# Side-chain swaps in a minibinder against a putative bacterial signal transducing protein

The surface covered by the binder centres on a target helix that presents phenylalanine and methionine among polar and acidic side chains. It extends to a strand and its adjoining loop, and to the glutamate-rich C-terminal end of the chain. The target is a putative signal transducing protein from bacteria, possibly a single domain of it.

Target sequence: MEKNWIKIFETGDFFRAEMIRQALAEHEIDAVIINKQDSIVHMGPVELFTHENEAAAAQQVIEEMTEEI

The binder has 82 residues and meets this surface with two helices.

Starting sequence: SERERIIRKIARYERYIANAIAQIKKIEATIRRLRRLARSNGPRAAYYNRRVRRQERYLRIARRILAELQRELAALQRRLAQ

The predicted pose of the binder on its target:
């Protein structure tokens, strides 16, 4: 199950990653955040992972969220 | 120290909250623009109103996350004060 998780997004902004995670959840796509800013070294990005077979759908949701008018 | 770790986490959460507030303002501005377009473009009003409903969904998500971040910040501030 976890063996097929791949990184689909990263950001310096936890709010952005969590917004995407919750939007993906509304589309029934599971996502996991690893916040490296909350690590022992206090450095790194906030990373978002999905199952490999949902990555294309997840990317489409992300693109929809950032679509400008 | 534990105290220093809490102070750094507070600063990090303050940044997250600032980013959330900025994004909420951006979404609110987008909704206002879409509503103006719906009023001025009768044949395409349904399209613009559908876009408003999508943005309102994202606004709800953003506000929920902001509230969670604010609660976490308040808890950190209480720990530091003890």
């Amino acid at each position: 199950m976890e063996k097929n998780w791949i990184k689909i997004f990263e950001t310096g902004d936890f709010f952005r990653a969590e917004m995407i995670r919750q939007a993906l959840a509304e589309h029934e796509i599971d996502a996991v955040i690893i916040n490296k800013q909350d690590s022992i070294v206090h450095m790194g990005p906030v990373e978002l992972f999905t199952h490999e077979n949902e990555a294309a759908a997840a990317q489409q949701v992300i693109e929809e969220m950032t679509e400008e008018i | 120290s534990e105290r220093e770790r809490i102070i750094r986490k507070i600063a990090r959460y303050e940044r997250y909250i600032a980013n959330a507030i900025a994004q909420i303002k951006k979404i609110e501005a987008t909704i206002r623009r879409l509503r103006r377009l719906a009023r001025s473009n009768g044949p395409r009003a349904a399209y613009y109103n559908r876009r408003v409903r999508r943005q309102e969904r994202y606004l709800r998500i953003a506000r929920r996350i902001l509230a969670e971040l604010q609660r976490e910040l308040a808890a950190l501030q209480r720990r530091l004060a003890q």

At the outset, the first binder helix reaches target D13, F14, F15, I69 and the stretch from N35 to H42. The second lies along target F14 to E26 and also meets target E64, M65 and E67.

All structures and effects on binding described here are computed, not measured. Each candidate makes one swap in the parent, meaning the best design so far.

## 1. R64Y

R64Y renders the binder less potent in its predicted binding. In the parent, R64 on the second helix forms a hydrogen bond with target Q22, whereas tyrosine only grazes that residue. The rigid ring probably cannot place its hydroxyl where the flexible arginine places a donor. The parent is retained.

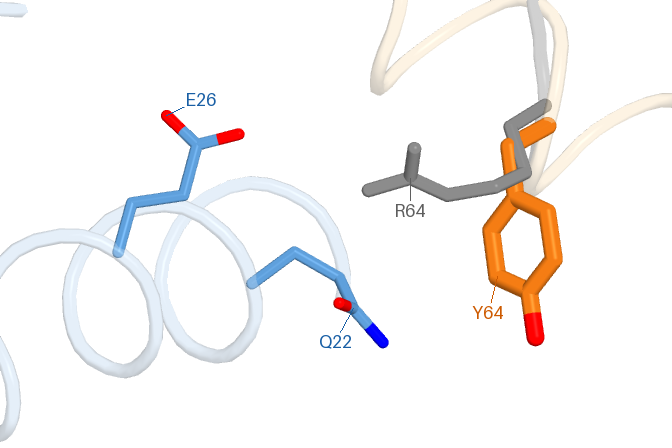
Binder swap R64Y, with the old side chain in gray, the new one in orange, and target Q22 and E26 in blue. Only one of the repeated predictions is pictured each time, with dashes for its possible hydrogen bonds; a bond that most other predictions lack is treated as absent in the text.

## 2. R64L

For R64L, the direction of predicted binding is steeply downward. Leucine has no polar group with which to keep the hydrogen bond to target Q22. That loss may contribute, but the candidate cannot be placed reliably on the target, so the size of the drop remains unexplained. Arginine stays.

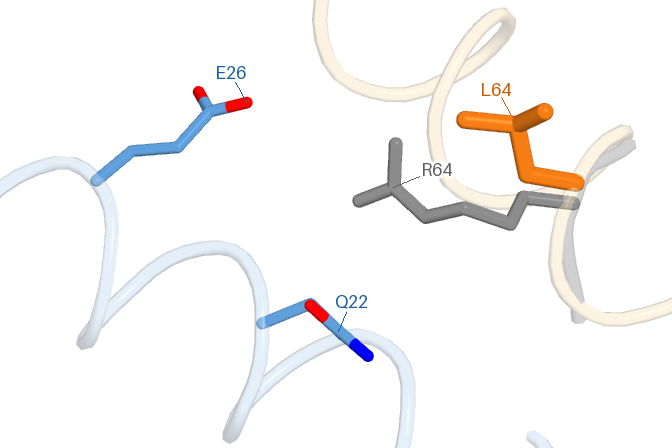
Binder swap R64L beside target Q22 and E26.

## 3. I65R

I65R deserves attention because it severely impairs modelled binding. Binder I65 sits centrally on the second helix, against target F15, E18, M19 and Q22. The arginine candidate yields no dependable complex. A reasonable inference is that this partly hydrophobic site cannot accommodate a long, charged side chain, even with a glutamate at its rim. The swap is discarded.

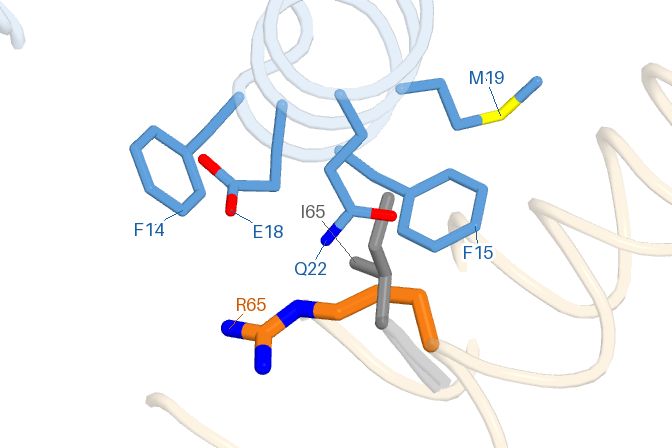
Binder swap I65R among target F14, F15, E18, M19 and Q22.

## 4. R12Q

Were the binder to take on R12Q, the expected result would be an improvement in binding. On the first helix, R12 rests against target Q37 and forms a salt bridge with target D38; glutamine gives up both and merely brushes target S39. Elsewhere, binder R51 gains a hydrogen bond to the backbone of target E68, while binder R57 stops packing against target E26.

The local contacts do not explain the gain, although the shorter side chain may let the binder settle differently. This candidate becomes the parent.

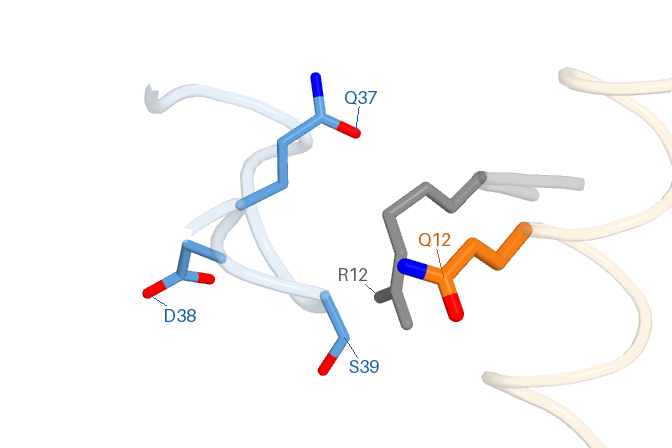
Binder swap R12Q near target Q37, D38 and S39.

## 5. I65V

If I65V is made, binding is predicted to be better. Valine keeps the contacts with target F15, E18 and Q22, though in this model it no longer reaches target M19. Binder R51 adds a salt bridge to target E67, and binder Y58 comes against target A23. Valine is branched and nonpolar like isoleucine but one carbon smaller, which may ease the seating of the helix in this parent. The swap is carried forward with R12Q.

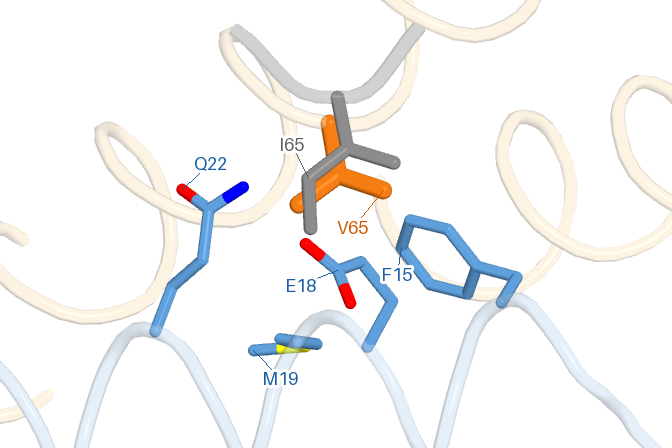
Binder swap I65V with target F15, E18, M19 and Q22.

## 6. A20L

A20L makes the design a far weaker binder in the prediction. Alanine on the first helix lies against target F15, while leucine loses that contact and only skims target M19. Binder Y16 shifts from target F14 to D13 and F15, and binder Q12 replaces binder R15 at target H42. These rearrangements suggest that the larger side chain displaces the helix for lack of room. The parent keeps alanine.

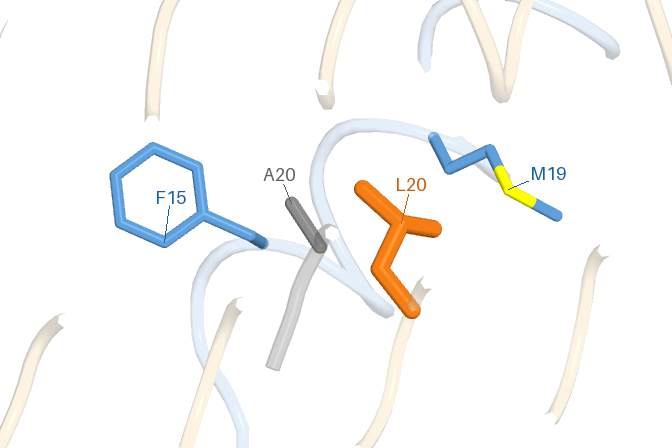
Binder swap A20L next to target F15 and M19.

## 7. Q55N

With Q55N, computed binding moves upward. Q55, on the second helix, makes only glancing contact with target E64 and M65. Asparagine instead rests on target E68 and forms a hydrogen bond with it, and that glutamate also gains a salt bridge from binder R51 and packing from binder Y58. Target I69 exchanges binder T30, R33 and L34 for binder I27.

The shorter amide appears to organize the target's C-terminal end into a more favorable arrangement. Q55N joins R12Q/I65V in the parent.

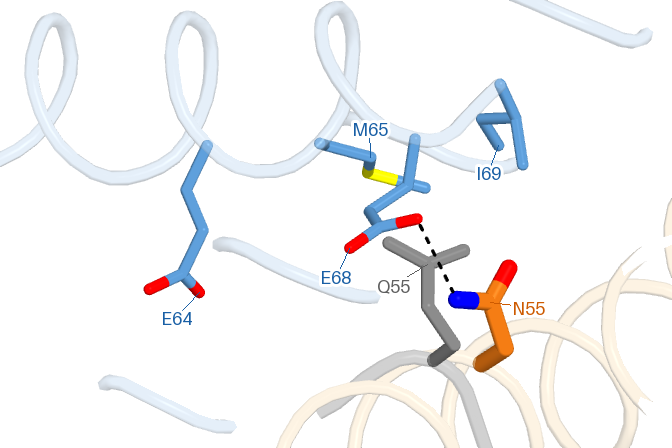
Binder swap Q55N facing target E64, M65, E68 and I69.

## 8. Y58F

Y58F is of interest because it impairs predicted binding. The tyrosine, on the second helix, forms a hydrogen bond with target E64 and lies against target M65, E68 and I69. Phenylalanine touches target E64 and M65 but cannot supply the bond. Binder N55 and R51 also lose their polar links to target E68, and target I69 returns to its earlier partners. The hydroxyl therefore seems to support the whole C-terminal arrangement, and tyrosine remains.

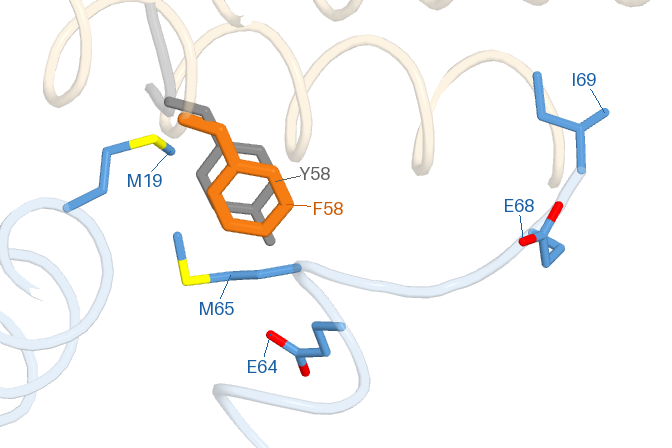
Binder swap Y58F with target M19, E64, M65, E68 and I69.

## 9. E68V

Were the binder to adopt E68V, the model would predict a large loss of binding. The binder's own E68, on the second helix, lies close to the like charge of target E18 but forms a hydrogen bond with target Q22. Valine makes no lasting contact, and the distant links from binder I27 to target I69 and from binder R51 to target E68 disappear. Any relief from repulsion is apparently outweighed by these losses, and the parent stands.

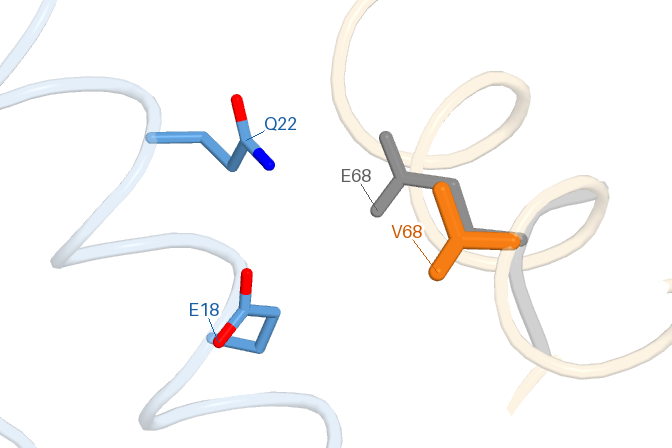
Binder swap E68V opposite target E18 and Q22.

## 10. L66H

If L66H is introduced, binding is expected to be comparable. L66 on the second helix has no persistent partner on the target, and histidine only just reaches target F15. Binder R54 gains packing against target E68 without evident benefit. The position seems peripheral enough to tolerate a polar ring, but the swap is not kept.

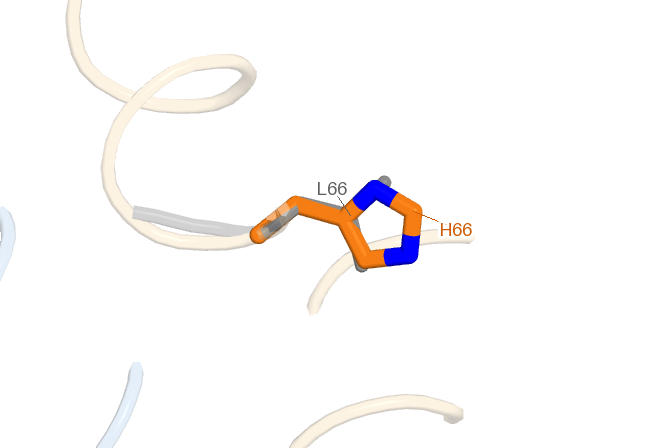
Binder swap L66H, with no target residue near enough to be drawn.

## 11. L69T

L69T leaves the binder with lower predicted affinity. Leucine, further along the second helix, packs against target F14, whereas threonine holds no stable contact. The smaller, more polar side chain presumably falls short of the aromatic ring and leaves hydrophobic surface uncovered. Leucine is retained.

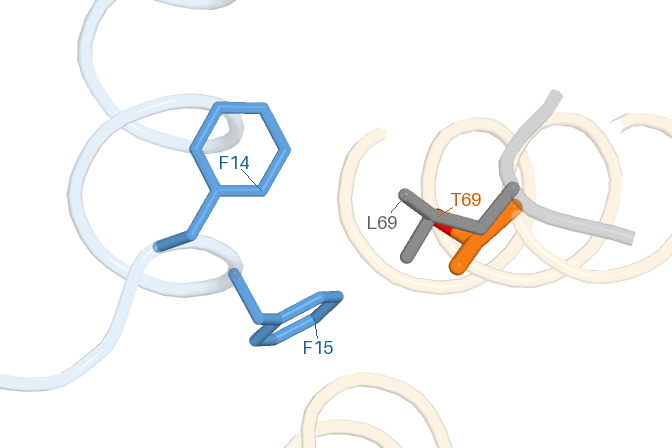
Binder swap L69T beside target F14 and F15.

## 12. Q23K

For Q23K, predicted binding shows no clear movement in either direction. Lysine preserves the packing of this first-helix position against target F15 and adds a salt bridge to target D13. Meanwhile, packing is lost between binder N19 and target D13, and between binder Y58 and target I69. The gains and losses may cancel, particularly since charges pay a price for shedding water when they pair. The parent is unchanged.

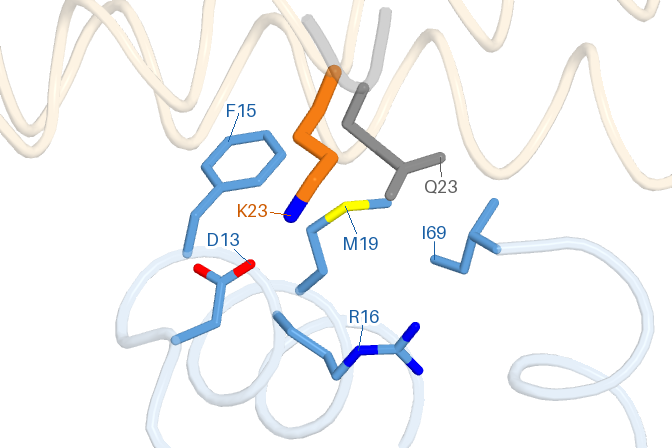
Binder swap Q23K with target D13, F15, R16, M19 and I69.

## 13. R8A

R8A merits a look because it leaves modelled binding about where it was. Near the start of the first helix, alanine contacts target S39 and I40 just as arginine does. Binder Q12 gains contact with target S39, and binder R54 with target E68. The arginine's charged tip thus appears dispensable in this parent, though the swap is not carried forward.

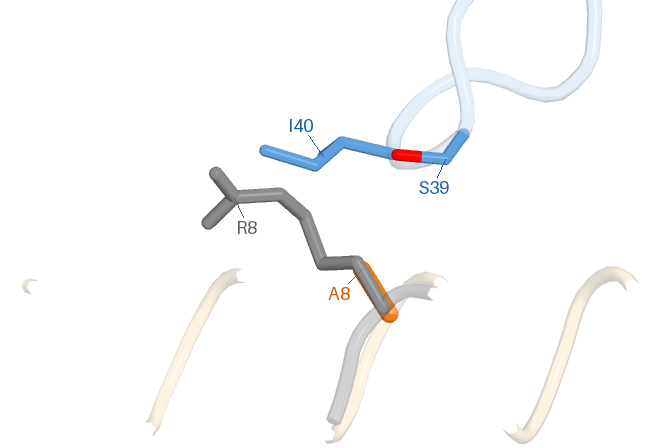
Binder swap R8A alongside target S39 and I40.

## 14. A20K

Were A20K adopted, the predicted result would be a severe loss of binding. The parent's alanine sits against target F15, but no trustworthy complex emerges for lysine, so its contacts are unknown. Since nonpolar leucine and charged lysine both fare badly here, size is the likeliest common cause. Alanine stays.

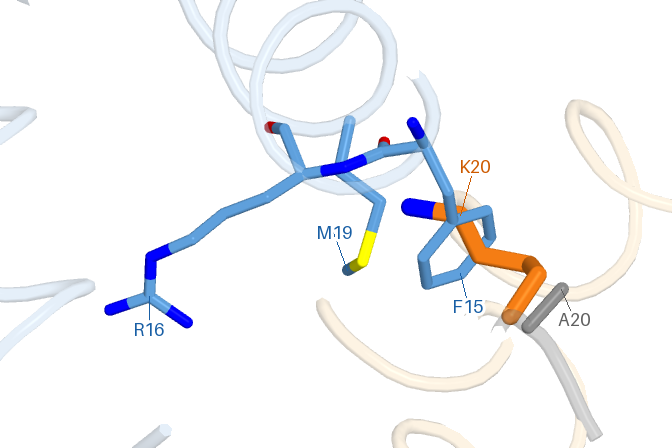
Binder swap A20K, laid onto the parent's pose, with target F15, R16 and M19.

## 15. R64H

If R64H is made, computed binding remains similar. In the current parent, R64 has both a hydrogen bond to target Q22 and a salt bridge to target E26, and histidine keeps only the former. Tyrosine and leucine, tried in the starting design, offer no such bond, which suggests that the link to target Q22 matters more than the charge. The parent keeps arginine.

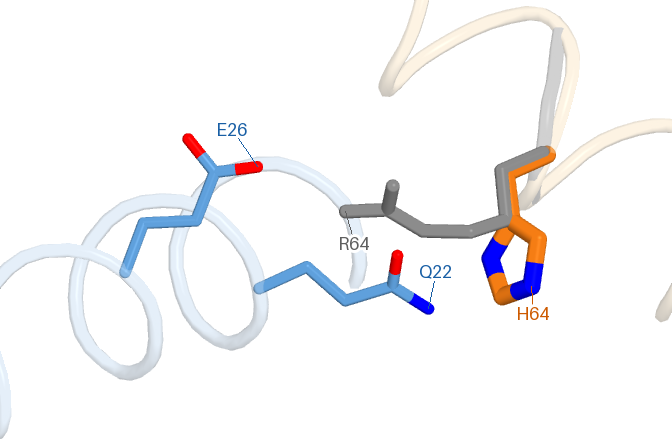
Binder swap R64H near target Q22 and E26.

## 16. E68N

E68N renders the binder less potent in the prediction. Asparagine removes the like charge beside target E18, but it scarcely reaches target Q22 and loses the hydrogen bond. As with valine, binder I27 parts from target I69, and binder R51 loses its salt bridge to target E68. New contacts, including binder R8 with target H42 and binder K9 with target D38, apparently do not compensate. Both swaps here point to the value of reaching target Q22, and glutamate remains.

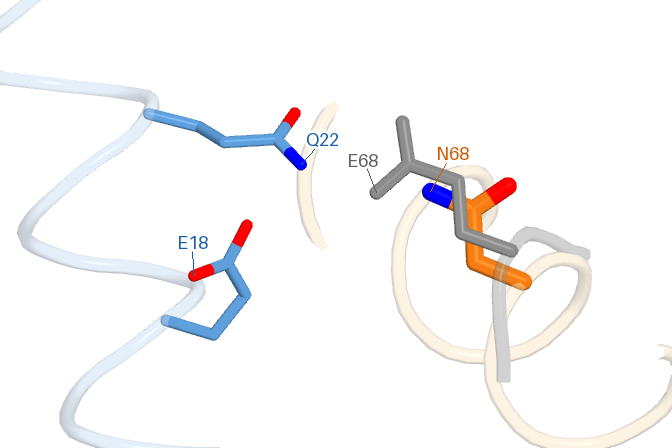
Binder swap E68N facing target E18 and Q22.

## 17. V65I

With V65I, which restores the starting residue, predicted binding stays roughly level. In this parent valine contacts target F15, E18, M19 and Q22, and isoleucine does the same. Binder R54 and I61 gain packing on target E68 and Q22, respectively, while binder Y58 loses its bond to target E64 and its contact with target I69, and binder L69 leaves target F14. The earlier advantage of valine therefore seems to depend on context, as the parent now carries Q55N. Valine is kept.

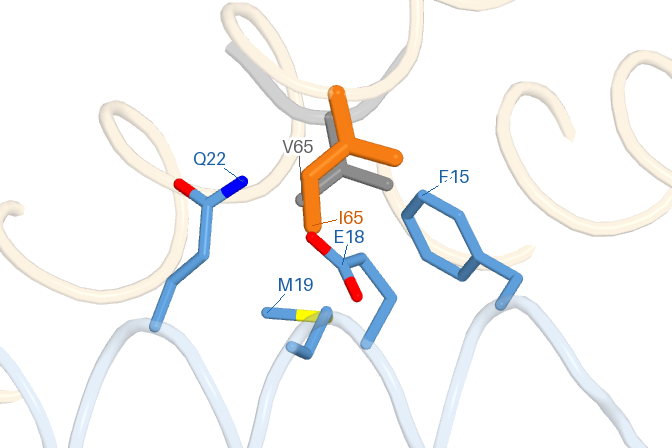
Binder swap V65I among target F15, E18, M19 and Q22.

## The resulting design and the target's preferences

The best design overall is candidate 7, which carries R12Q/Q55N/I65V and is predicted to bind far better than the starting design, with a confidently modelled interface.

Final sequence: SERERIIRKIAQYERYIANAIAQIKKIEATIRRLRRLARSNGPRAAYYNRRVRRNERYLRIARRVLAELQRELAALQRRLAQ

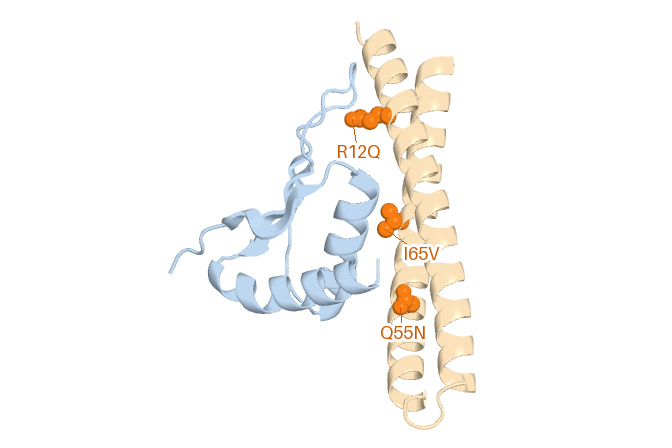
The whole final complex, with the target in pale blue, the binder in pale orange and the side chains of R12Q/Q55N/I65V as orange spheres.

The predictions favor a closely fitted nonpolar core over target F14, F15 and M19. On the binder, this means alanine at position 20, valine or isoleucine at 65 and leucine at 69. Binder Y16, I61 and A62 also cover this patch, although no candidate tests them.

Around the core, the models favor well-placed hydrogen bonds: binder N55 to target E68, binder Y58 to target E64, and both binder E68 and an arginine or histidine at binder position 64 to target Q22. Binder R51, R54, R57 and R60 pair with target glutamates, yet a salt bridge is not automatically a gain, since glutamine outperforms arginine at binder position 12 and lysine at 23 brings no clear benefit. Binder positions 8 and 66 tolerate the swaps tried.

The changes to avoid in the binder, according to the predictions, are bulk at position 20, a long charged residue at 65, a short polar one at 69, and replacements at 58, 64 or 68 that give up a hydrogen bond, even when they remove an apparent charge repulsion.